# Engineering a Nanobody Against Pcc1

The edge of a β-strand poses a mixed chemical problem. Its backbone offers hydrogen bonds that demand precise geometry, while the side chains around it present a patchwork of charge and nonpolar surface. The site considered here, on the land-plant protein Pcc1, consists of such a strand and a neighboring helix. All structures and outcomes below are computational predictions, and none has been tested by experiment.

Target sequence: MASTTPHDQPQWEFSCDMELDFGSEEHASIVYAALAVDKELQPDKVKRGMTVSDGKLSVHFEATEARFLRASFSAFVDVLTLATKTIEQFGQEMKL

Starting nanobody: EVQVVESGGGLVQPGGSLRLSCAASGFPSGSSIKSVGWYRQAPGNQHERVAIILRRILRVYPDSVKGRFTISRDNAKNTGYLQMNSLKSEDTAVYYCATSDGDGFSPDFKYWGQGTQVTVSS

In silico complex, binder last:
């Protein structure tokens, strides 16, 4: 029972960085908006940060456990898949 | 039938750079690389995912290589690349290229190379 630190264990040991390169600030902003609708439901277990710059969307995930990181990444990919298919159907100038 | 061949490994001093290439061939007509991943394994360790690029859009890196490694691909050449800068002794491993021609953003790679040794040593 070496739990000397209830709020001070290494809480954010699992992380990854993502860069999505759309080659267009407009497309990056559209995808950002679509992803931003899905707010983090478990902020004490997963954090997500997103920024748009230079036609790119940068995303950072941190999680308290690997399983939460995997789940968040999977959910993110599902939304990304839908958003990119929607853009391709309506914006034929975007080739992904 | 699909073949994946890594190149560019070698011996380098700490702080140095290497560029790995991953050439894929043997795809049926109308099929090509959609996604590339680089994995590494040091002796006695599990495989570690080092970088992936899913489709042409999504690049993913663990914190251990962020800012030092860059994955890319060349659609016309069916080739993936891993630029490795500011190399550390901890980066010493066999590096494997993985590829997929599947649609979607899944890191379930179907075709793997044999690996290329990267050694970072003084």
């Amino acid at each position: 029972m070496a739990s000397t630190t209830p709020h001070d264990q290494p809480q954010w040991e699992f992380s990854c960085d993502m860069e999505l390169d759309f080659g267009s600030e407009e497309h990056a902003s559209i995808v950002y908006a679509a992803l931003a609708v899905d707010k983090e439901l478990q902020p004490d277990k997963v954090k997500r940060g997103m920024t748009v710059s230079d036609g790119k969307l940068s995303v950072h995930f941190e999680a308290t456990e690997a399983r939460f990181l995997r789940a968040s990444f999977s959910a993110f990919v599902d939304v990304l898949t839908l958003a990119t298919k929607t853009i391709e159907q309506f914006g034929q100038e975007m080739k992904l | 039938e699909v073949q994946v061949v890594e190149s560019g490994g070698g011996l380098v001093q700490p702080g140095g750079s290497l560029r790995l290439s991953c050439a894929a061939s043997g795809f049926p007509s109308g099929s090509s690389i959609k996604s590339v991943g680089w994995y590494r394994q040091a002796p006695g360790n599990q495989h570690e995912r080092v970088a992936i690029i899913l489709r042409r859009i999504l690049r993913v890196y663990p914190d251990s290589v962020k800012g030092r490694f860059t994955i890319s691909r060349d659609n016309a050449k069916n080739t993936g690349y891993l630029q490795m800068n500011s190399l550390k002794s901890e980066d010493t491993a066999v590096y494997y290229c993985a590829t997929s021609d599947g649609d979607g953003f899944s890191p379930d790679f179907k075709y793997w190379g044999q690996g290329t040794q990267v050694t970072v040593s003084s």

Residues are numbered sequentially along each chain, not by an antibody scheme. In the starting model, the binder's CDR2 loop pairs with the target strand from Asp17 to Asp21, and its CDR3 loop reaches the helix. Each step mutates the template, the best design so far, and is judged against it.

## Step 1: Isoleucine 57 to valine, arginine 59 to tyrosine

In CDR2, binder Ile57 lies against target Leu20, Phe22 and Leu96 and shares a backbone hydrogen bond with Asp21. Binder Arg59 pairs likewise with target Glu19. The valine and tyrosine variant loses predicted affinity. It has no reliable pose, and the effects of the two mutations cannot be separated.

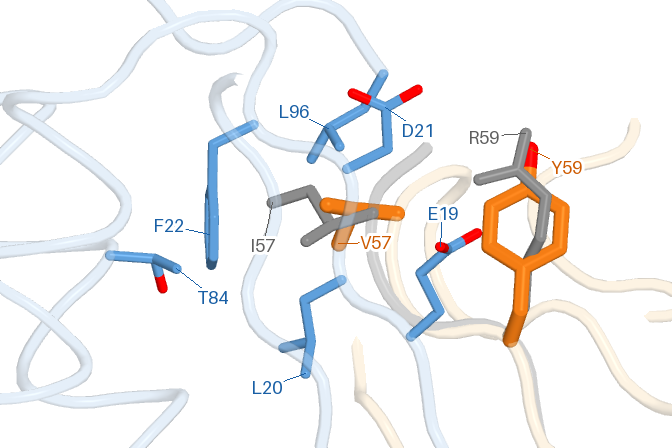
Isoleucine 57 to valine and arginine 59 to tyrosine, with old side chains gray, new ones orange, and target residues, including Glu19, Leu20 and Phe22, blue. Only one of the repeated predictions is pictured each time, with dashes for its possible hydrogen bonds; the text follows the consensus of the predictions, so the two can differ.

## Step 2: Arginine 59 to phenylalanine

Binder Arg59, whose backbone bonds to target Glu19, exchanges its charge for an aromatic ring. The mutation is predicted to make this template bind worse. The variant cannot be placed with confidence, so its contacts offer no explanation.

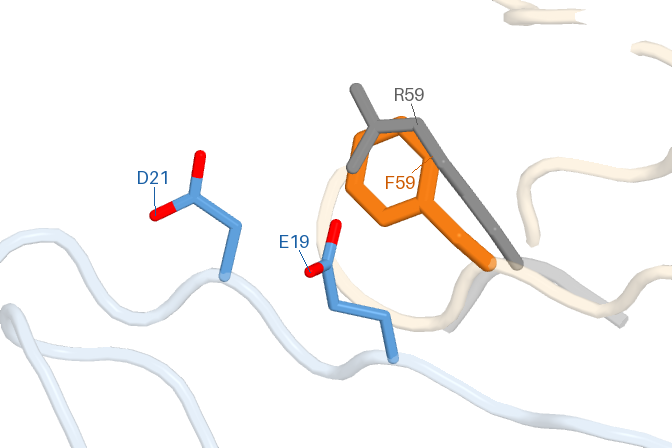
Arginine 59 to phenylalanine, beside target Glu19 and Asp21.

## Step 3: Leucine 54 to methionine

Binder Leu54, in CDR2, only grazes target Phe73. The methionine variant shows about the same computed affinity, and the template stays. Met54 makes no lasting contact, and binder Leu58 loses touch with target Phe73. Position 54 is probably peripheral enough to accept either nonpolar side chain.

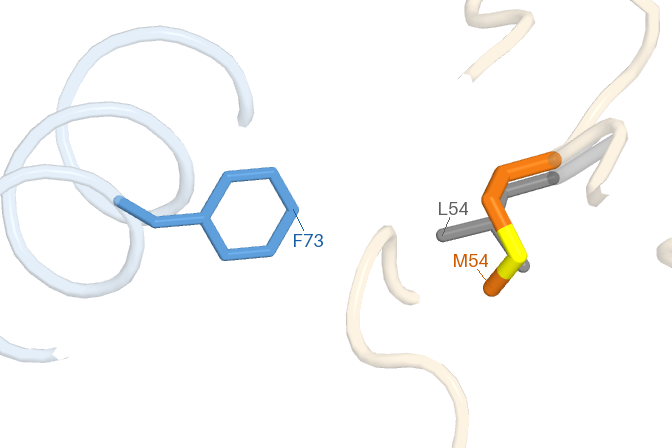
Leucine 54 to methionine, near target Phe73.

## Step 4: Serine 31 to glycine, glycine 104 to asparagine

Neither Ser31 in the binder's CDR1 nor Gly104 in its CDR3 touches the target consistently. The predicted outcome of the pair is an improvement, and both mutations enter the template. Gly31 and Asn104 also lack stable contacts. Moving a glycine changes backbone freedom, so an effect on loop shape is plausible but unproven.

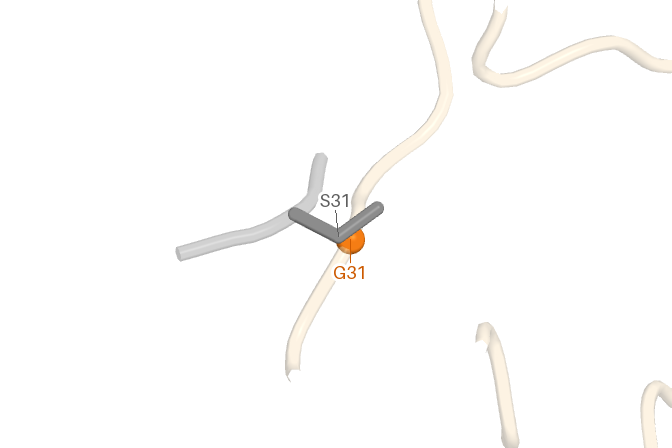
Serine 31 to glycine, with no target residue close enough to draw.

## Step 5: Leucine 58 to glutamate

Binder Leu58 rests against Met18 and Leu20 of the target strand and Phe73 of the helix. Swapping in glutamate is expected to leave a far weaker binder. No dependable pose emerges. A carboxylate here would probably shed water without finding a polar partner.

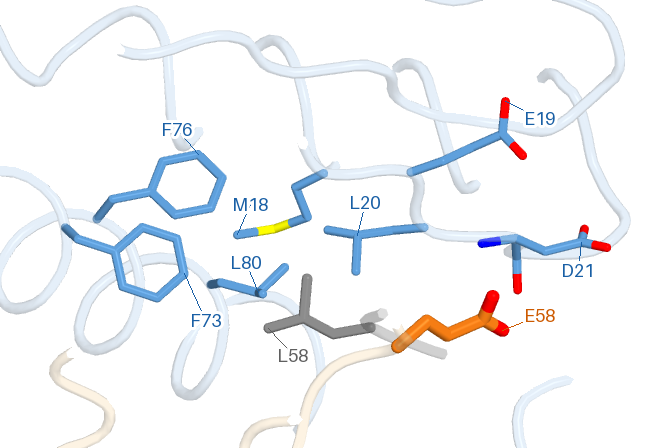
Leucine 58 to glutamate, among target Met18, Leu20 and Phe73.

## Step 6: Leucine 58 to tyrosine, tyrosine 61 to phenylalanine

Binder Leu58 contacts target Met18, Leu20 and Phe73, while binder Tyr61 pairs with the backbone of target Asp17. The double variant loses much of its predicted affinity and has no trustworthy pose. Tyrosine may be too bulky for the space between strand and helix, though removing the hydroxyl at position 61 could also contribute.

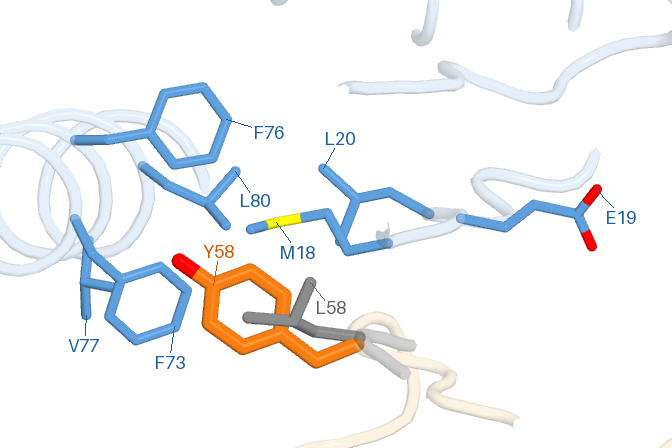
Leucine 58 to tyrosine, among target Met18, Leu20, Phe73 and Leu80.

## Step 7: Phenylalanine 105 to leucine

In CDR3, binder Phe105 covers Leu80, Thr81 and Thr84 of the target helix. Leucine is predicted to make the nanobody bind worse. It still reaches target Leu80 and Thr81 but not Thr84, suggesting that the ring's breadth matters as well as its hydrophobicity.

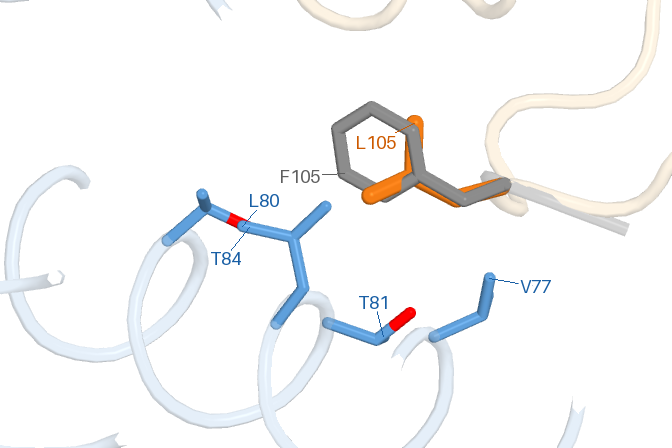
Phenylalanine 105 to leucine, against target Val77, Leu80, Thr81 and Thr84.

## Step 8: Valine 60 to histidine, phenylalanine 105 to serine

Binder Val60 nestles against target Cys16, Met18 and Phe73, and binder Phe105 against target Leu80, Thr81 and Thr84. The histidine and serine variant shows a large loss in computed affinity. Its placement is uncertain, but making both side chains more polar probably weakens packing on strand and helix together.

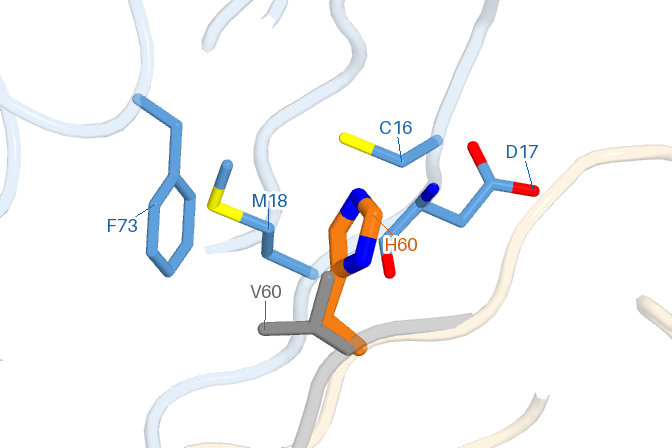
Valine 60 to histidine, laid onto the template's pose near target Cys16, Met18 and Phe73.

## Step 9: Proline 107 to phenylalanine

Binder Pro107, in CDR3, leans on target Phe73. The predicted outcome of placing phenylalanine here is a loss. The new ring still touches Phe73, but binder Val60 parts from target Cys16 and Phe73, and binder Phe105 from target Thr84. Added bulk, or the loss of proline's rigidity, may displace these neighbors.

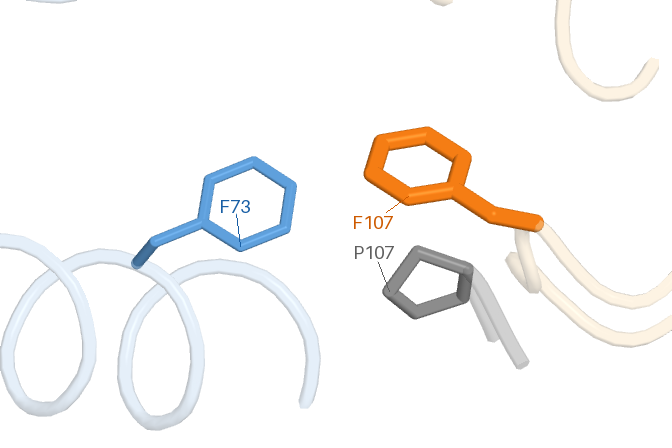
Proline 107 to phenylalanine, beside target Phe73.

## Step 10: Isoleucine 57 to valine, valine 60 to leucine

Binder Ile57 touches target Leu20 and Phe22, and binder Val60 touches target Cys16, Met18 and Phe73. Shortening the first and lengthening the second is expected to leave a far weaker binder. No reliable pose results. Both mutations preserve nonpolar character, so shape probably matters at one or both positions.

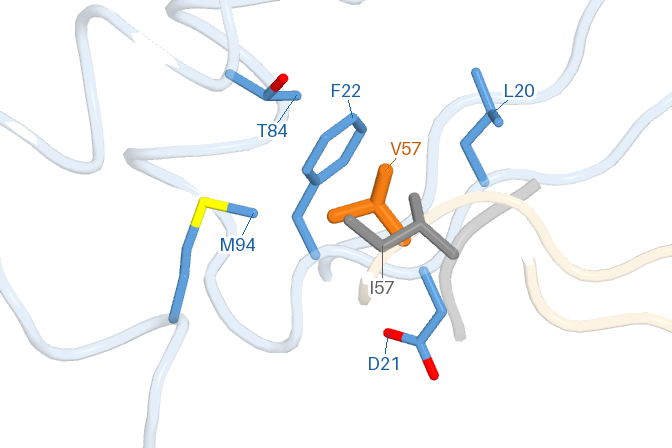
Isoleucine 57 to valine, near target Leu20, Asp21 and Phe22.

## Step 11: Arginine 59 to phenylalanine

Binder Arg59 still pairs with target Glu19, now in a template carrying Gly31 and Asn104. The phenylalanine variant gains predicted affinity and becomes the template. Phe59 keeps the same backbone bond and adds no contact that explains the gain. This mutation was unfavorable in step 2, so its effect appears to depend on the surrounding sequence.

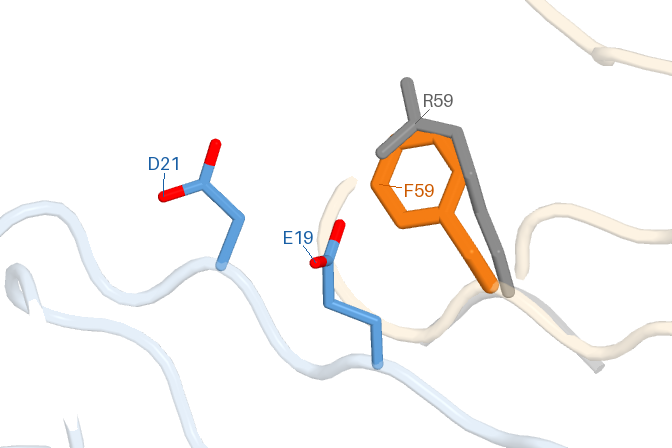
Arginine 59 to phenylalanine, alongside target Glu19 and Asp21.

## Step 12: Isoleucine 57 to glutamine, tyrosine 61 to phenylalanine

Binder Ile57 now lies against target Asp21, Phe22 and Leu96, with its backbone bonded to Asp21. Binder Tyr61 pairs with target Asp17. The two mutations are predicted to make the nanobody bind far worse. Phe61 retains its backbone bond, whereas Gln57 loses its own and merely brushes target Glu19, Leu20, Asp21 and Thr84. This points toward the polar glutamine, although the step does not isolate it.

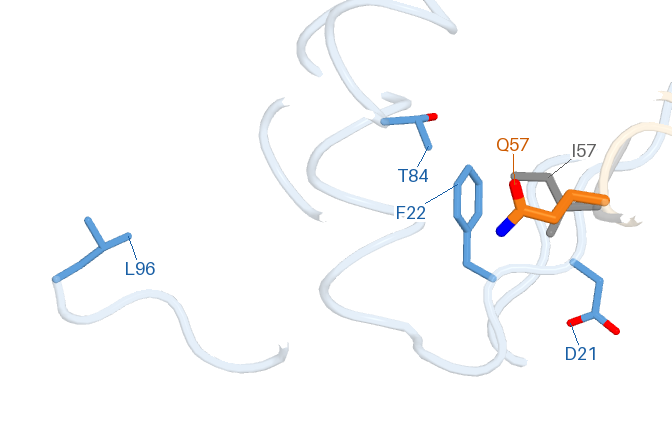
Isoleucine 57 to glutamine, near target Asp21, Phe22, Thr84 and Leu96.

## Step 13: Arginine 55 to asparagine, serine 100 to aspartate

Binder Arg55, in CDR2, forms a salt bridge with target Glu88, while Ser100 in CDR3 has no regular partner. The asparagine and aspartate variant shows a large gain in computed affinity, and both mutations are carried forward.

Neither new residue holds a target contact. The salt bridge disappears, as does a contact between binder Leu58 and target Phe76. However, the framework gains contacts with the target's N-terminal loop: binder Gln46 hydrogen-bonds to the backbone of target Gln9 and rests on Gln11, and binder His47 meets target Pro10. Both mutations make the binder more negative and may indirectly favor this wider footprint, but neither can be credited alone.

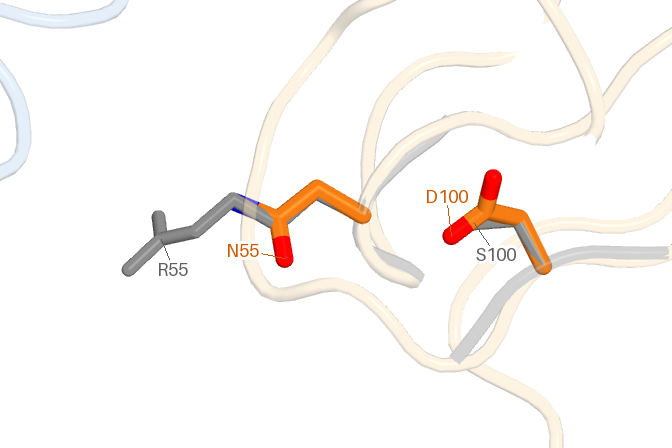
Arginine 55 to asparagine and serine 100 to aspartate, with the old binder laid onto the new pose and no target residue close enough to draw.

## Step 14: Phenylalanine 59 to leucine, tyrosine 61 to aspartate

Binder Phe59 and Tyr61 pair through their backbones with target Glu19 and Asp17. The predicted outcome of replacing both rings is a large loss. Both bonds survive, Leu59 adds packing against target Glu19, and Asp61 adds a hydrogen bond to the backbone of target Asp17. Yet the pose shifts, separating binder Tyr39 from target Pro10 and binder Gln46 from target Gln9 and Gln11. Repulsion between the two aspartates is one possible cause.

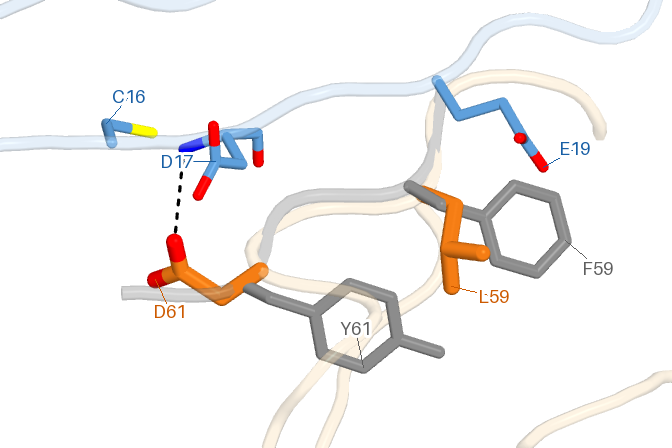
Phenylalanine 59 to leucine and tyrosine 61 to aspartate, beside target Cys16, Asp17 and Glu19.

## Step 15: Isoleucine 57 to asparagine

Binder Ile57 contacts target Leu20 and Phe22 and pairs with Asp21. Swapping in asparagine is expected to leave a much weaker binder. The variant has no well-defined pose. The amide probably cannot replace isoleucine's nonpolar packing, in keeping with the glutamine of step 12.

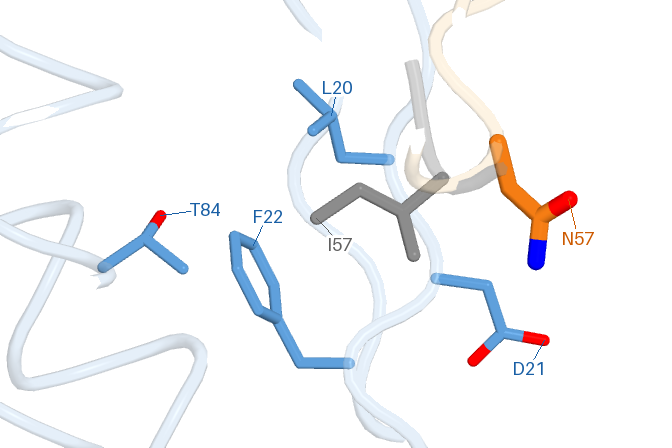
Isoleucine 57 to asparagine, near target Leu20, Asp21 and Phe22.

## Step 16: Leucine 58 to valine, valine 60 to arginine

Binder Leu58 sits on target Met18 and Leu20, and binder Val60 on target Cys16 and Met18. The double variant loses predicted affinity sharply. Val58 keeps both partners, but Arg60 keeps only Met18. The pose moves, bringing binder Phe59 against target Asp21 while binder Tyr39 and Gln46 release the N-terminal loop. The long, charged arginine probably fits poorly, though the smaller Val58 may share responsibility.

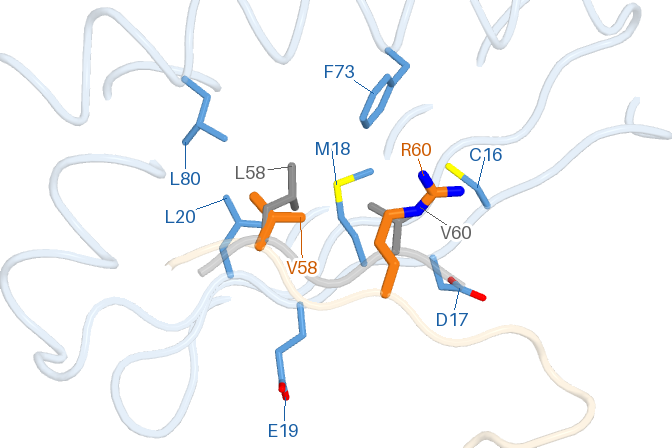
Leucine 58 to valine and valine 60 to arginine, among target Cys16, Met18, Leu20 and Phe73.

## Step 17: Valine 60 to serine, phenylalanine 105 to tyrosine

Binder Val60 touches target Cys16 and Met18, while binder Phe105 spans target Val77, Leu80, Thr81 and Thr84. The two hydroxyl-bearing replacements are predicted to make the nanobody bind worse. Ser60 keeps target Met18 and hydrogen-bonds to the Asp17 backbone but gives up Cys16, and Tyr105 loses target Thr84. The pose shifts, again detaching binder Tyr39 and Gln46. The new hydrogen bond apparently does not repay the lost packing.

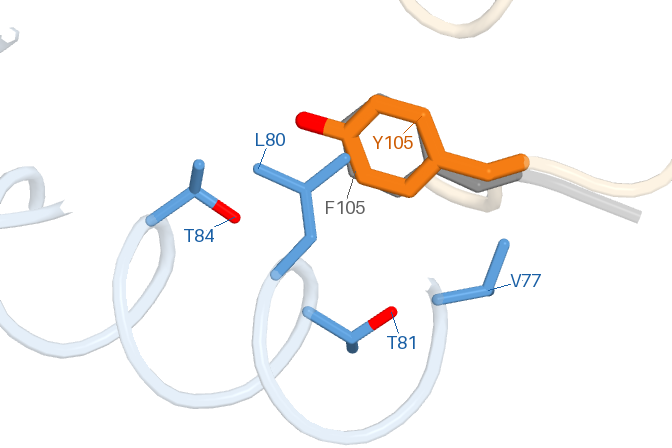
Phenylalanine 105 to tyrosine, against target Val77, Leu80, Thr81 and Thr84.

## The resulting design

The best design is the template from step 13, which is predicted to bind far better than the starting nanobody and has a confidently modelled interface. It carries serine 31 to glycine, arginine 55 to asparagine, arginine 59 to phenylalanine, serine 100 to aspartate and glycine 104 to asparagine.

Final sequence: EVQVVESGGGLVQPGGSLRLSCAASGFPSGGSIKSVGWYRQAPGNQHERVAIILNRILFVYPDSVKGRFTISRDNAKNTGYLQMNSLKSEDTAVYYCATDDGDNFSPDFKYWGQGTQVTVSS

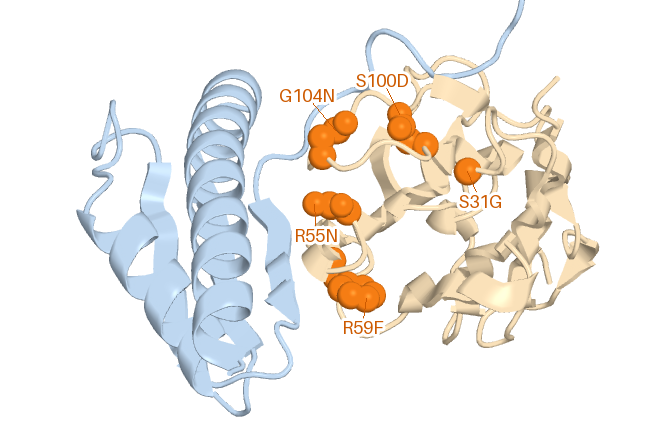
The final complex, with the target pale blue, the binder pale orange and the side chains that differ from the start as orange spheres.

## What Pcc1 asks of a binder

The predictions favor a binder whose backbone at positions 57, 59, 61 and 63 pairs with target Asp21, Glu19, Asp17 and Ser15. Along this strand they favor closely fitted aliphatic side chains: Ile57 against target Leu20 and Phe22, Leu58 against target Met18 and Leu20, and Val60 against target Cys16 and Met18. On the helix, they prefer the plain ring of binder Phe105 to leucine, and compact Pro107 to phenylalanine.

The favored framework extends the interface. Binder Tyr39, Gln46, His47, Tyr96 and Trp112 meet the target's N-terminal loop, while binder Arg49 and Lys66 form salt bridges with target Glu13 and Asp17, respectively.

Variants that put polar, charged or differently sized residues at binder positions 57, 58 or 60 are all disfavored, though most carry a second mutation. So are those that shift the framework off the loop. The predicted gains come from mutations outside the nonpolar core, which suggests preserving that core and varying the residues around it.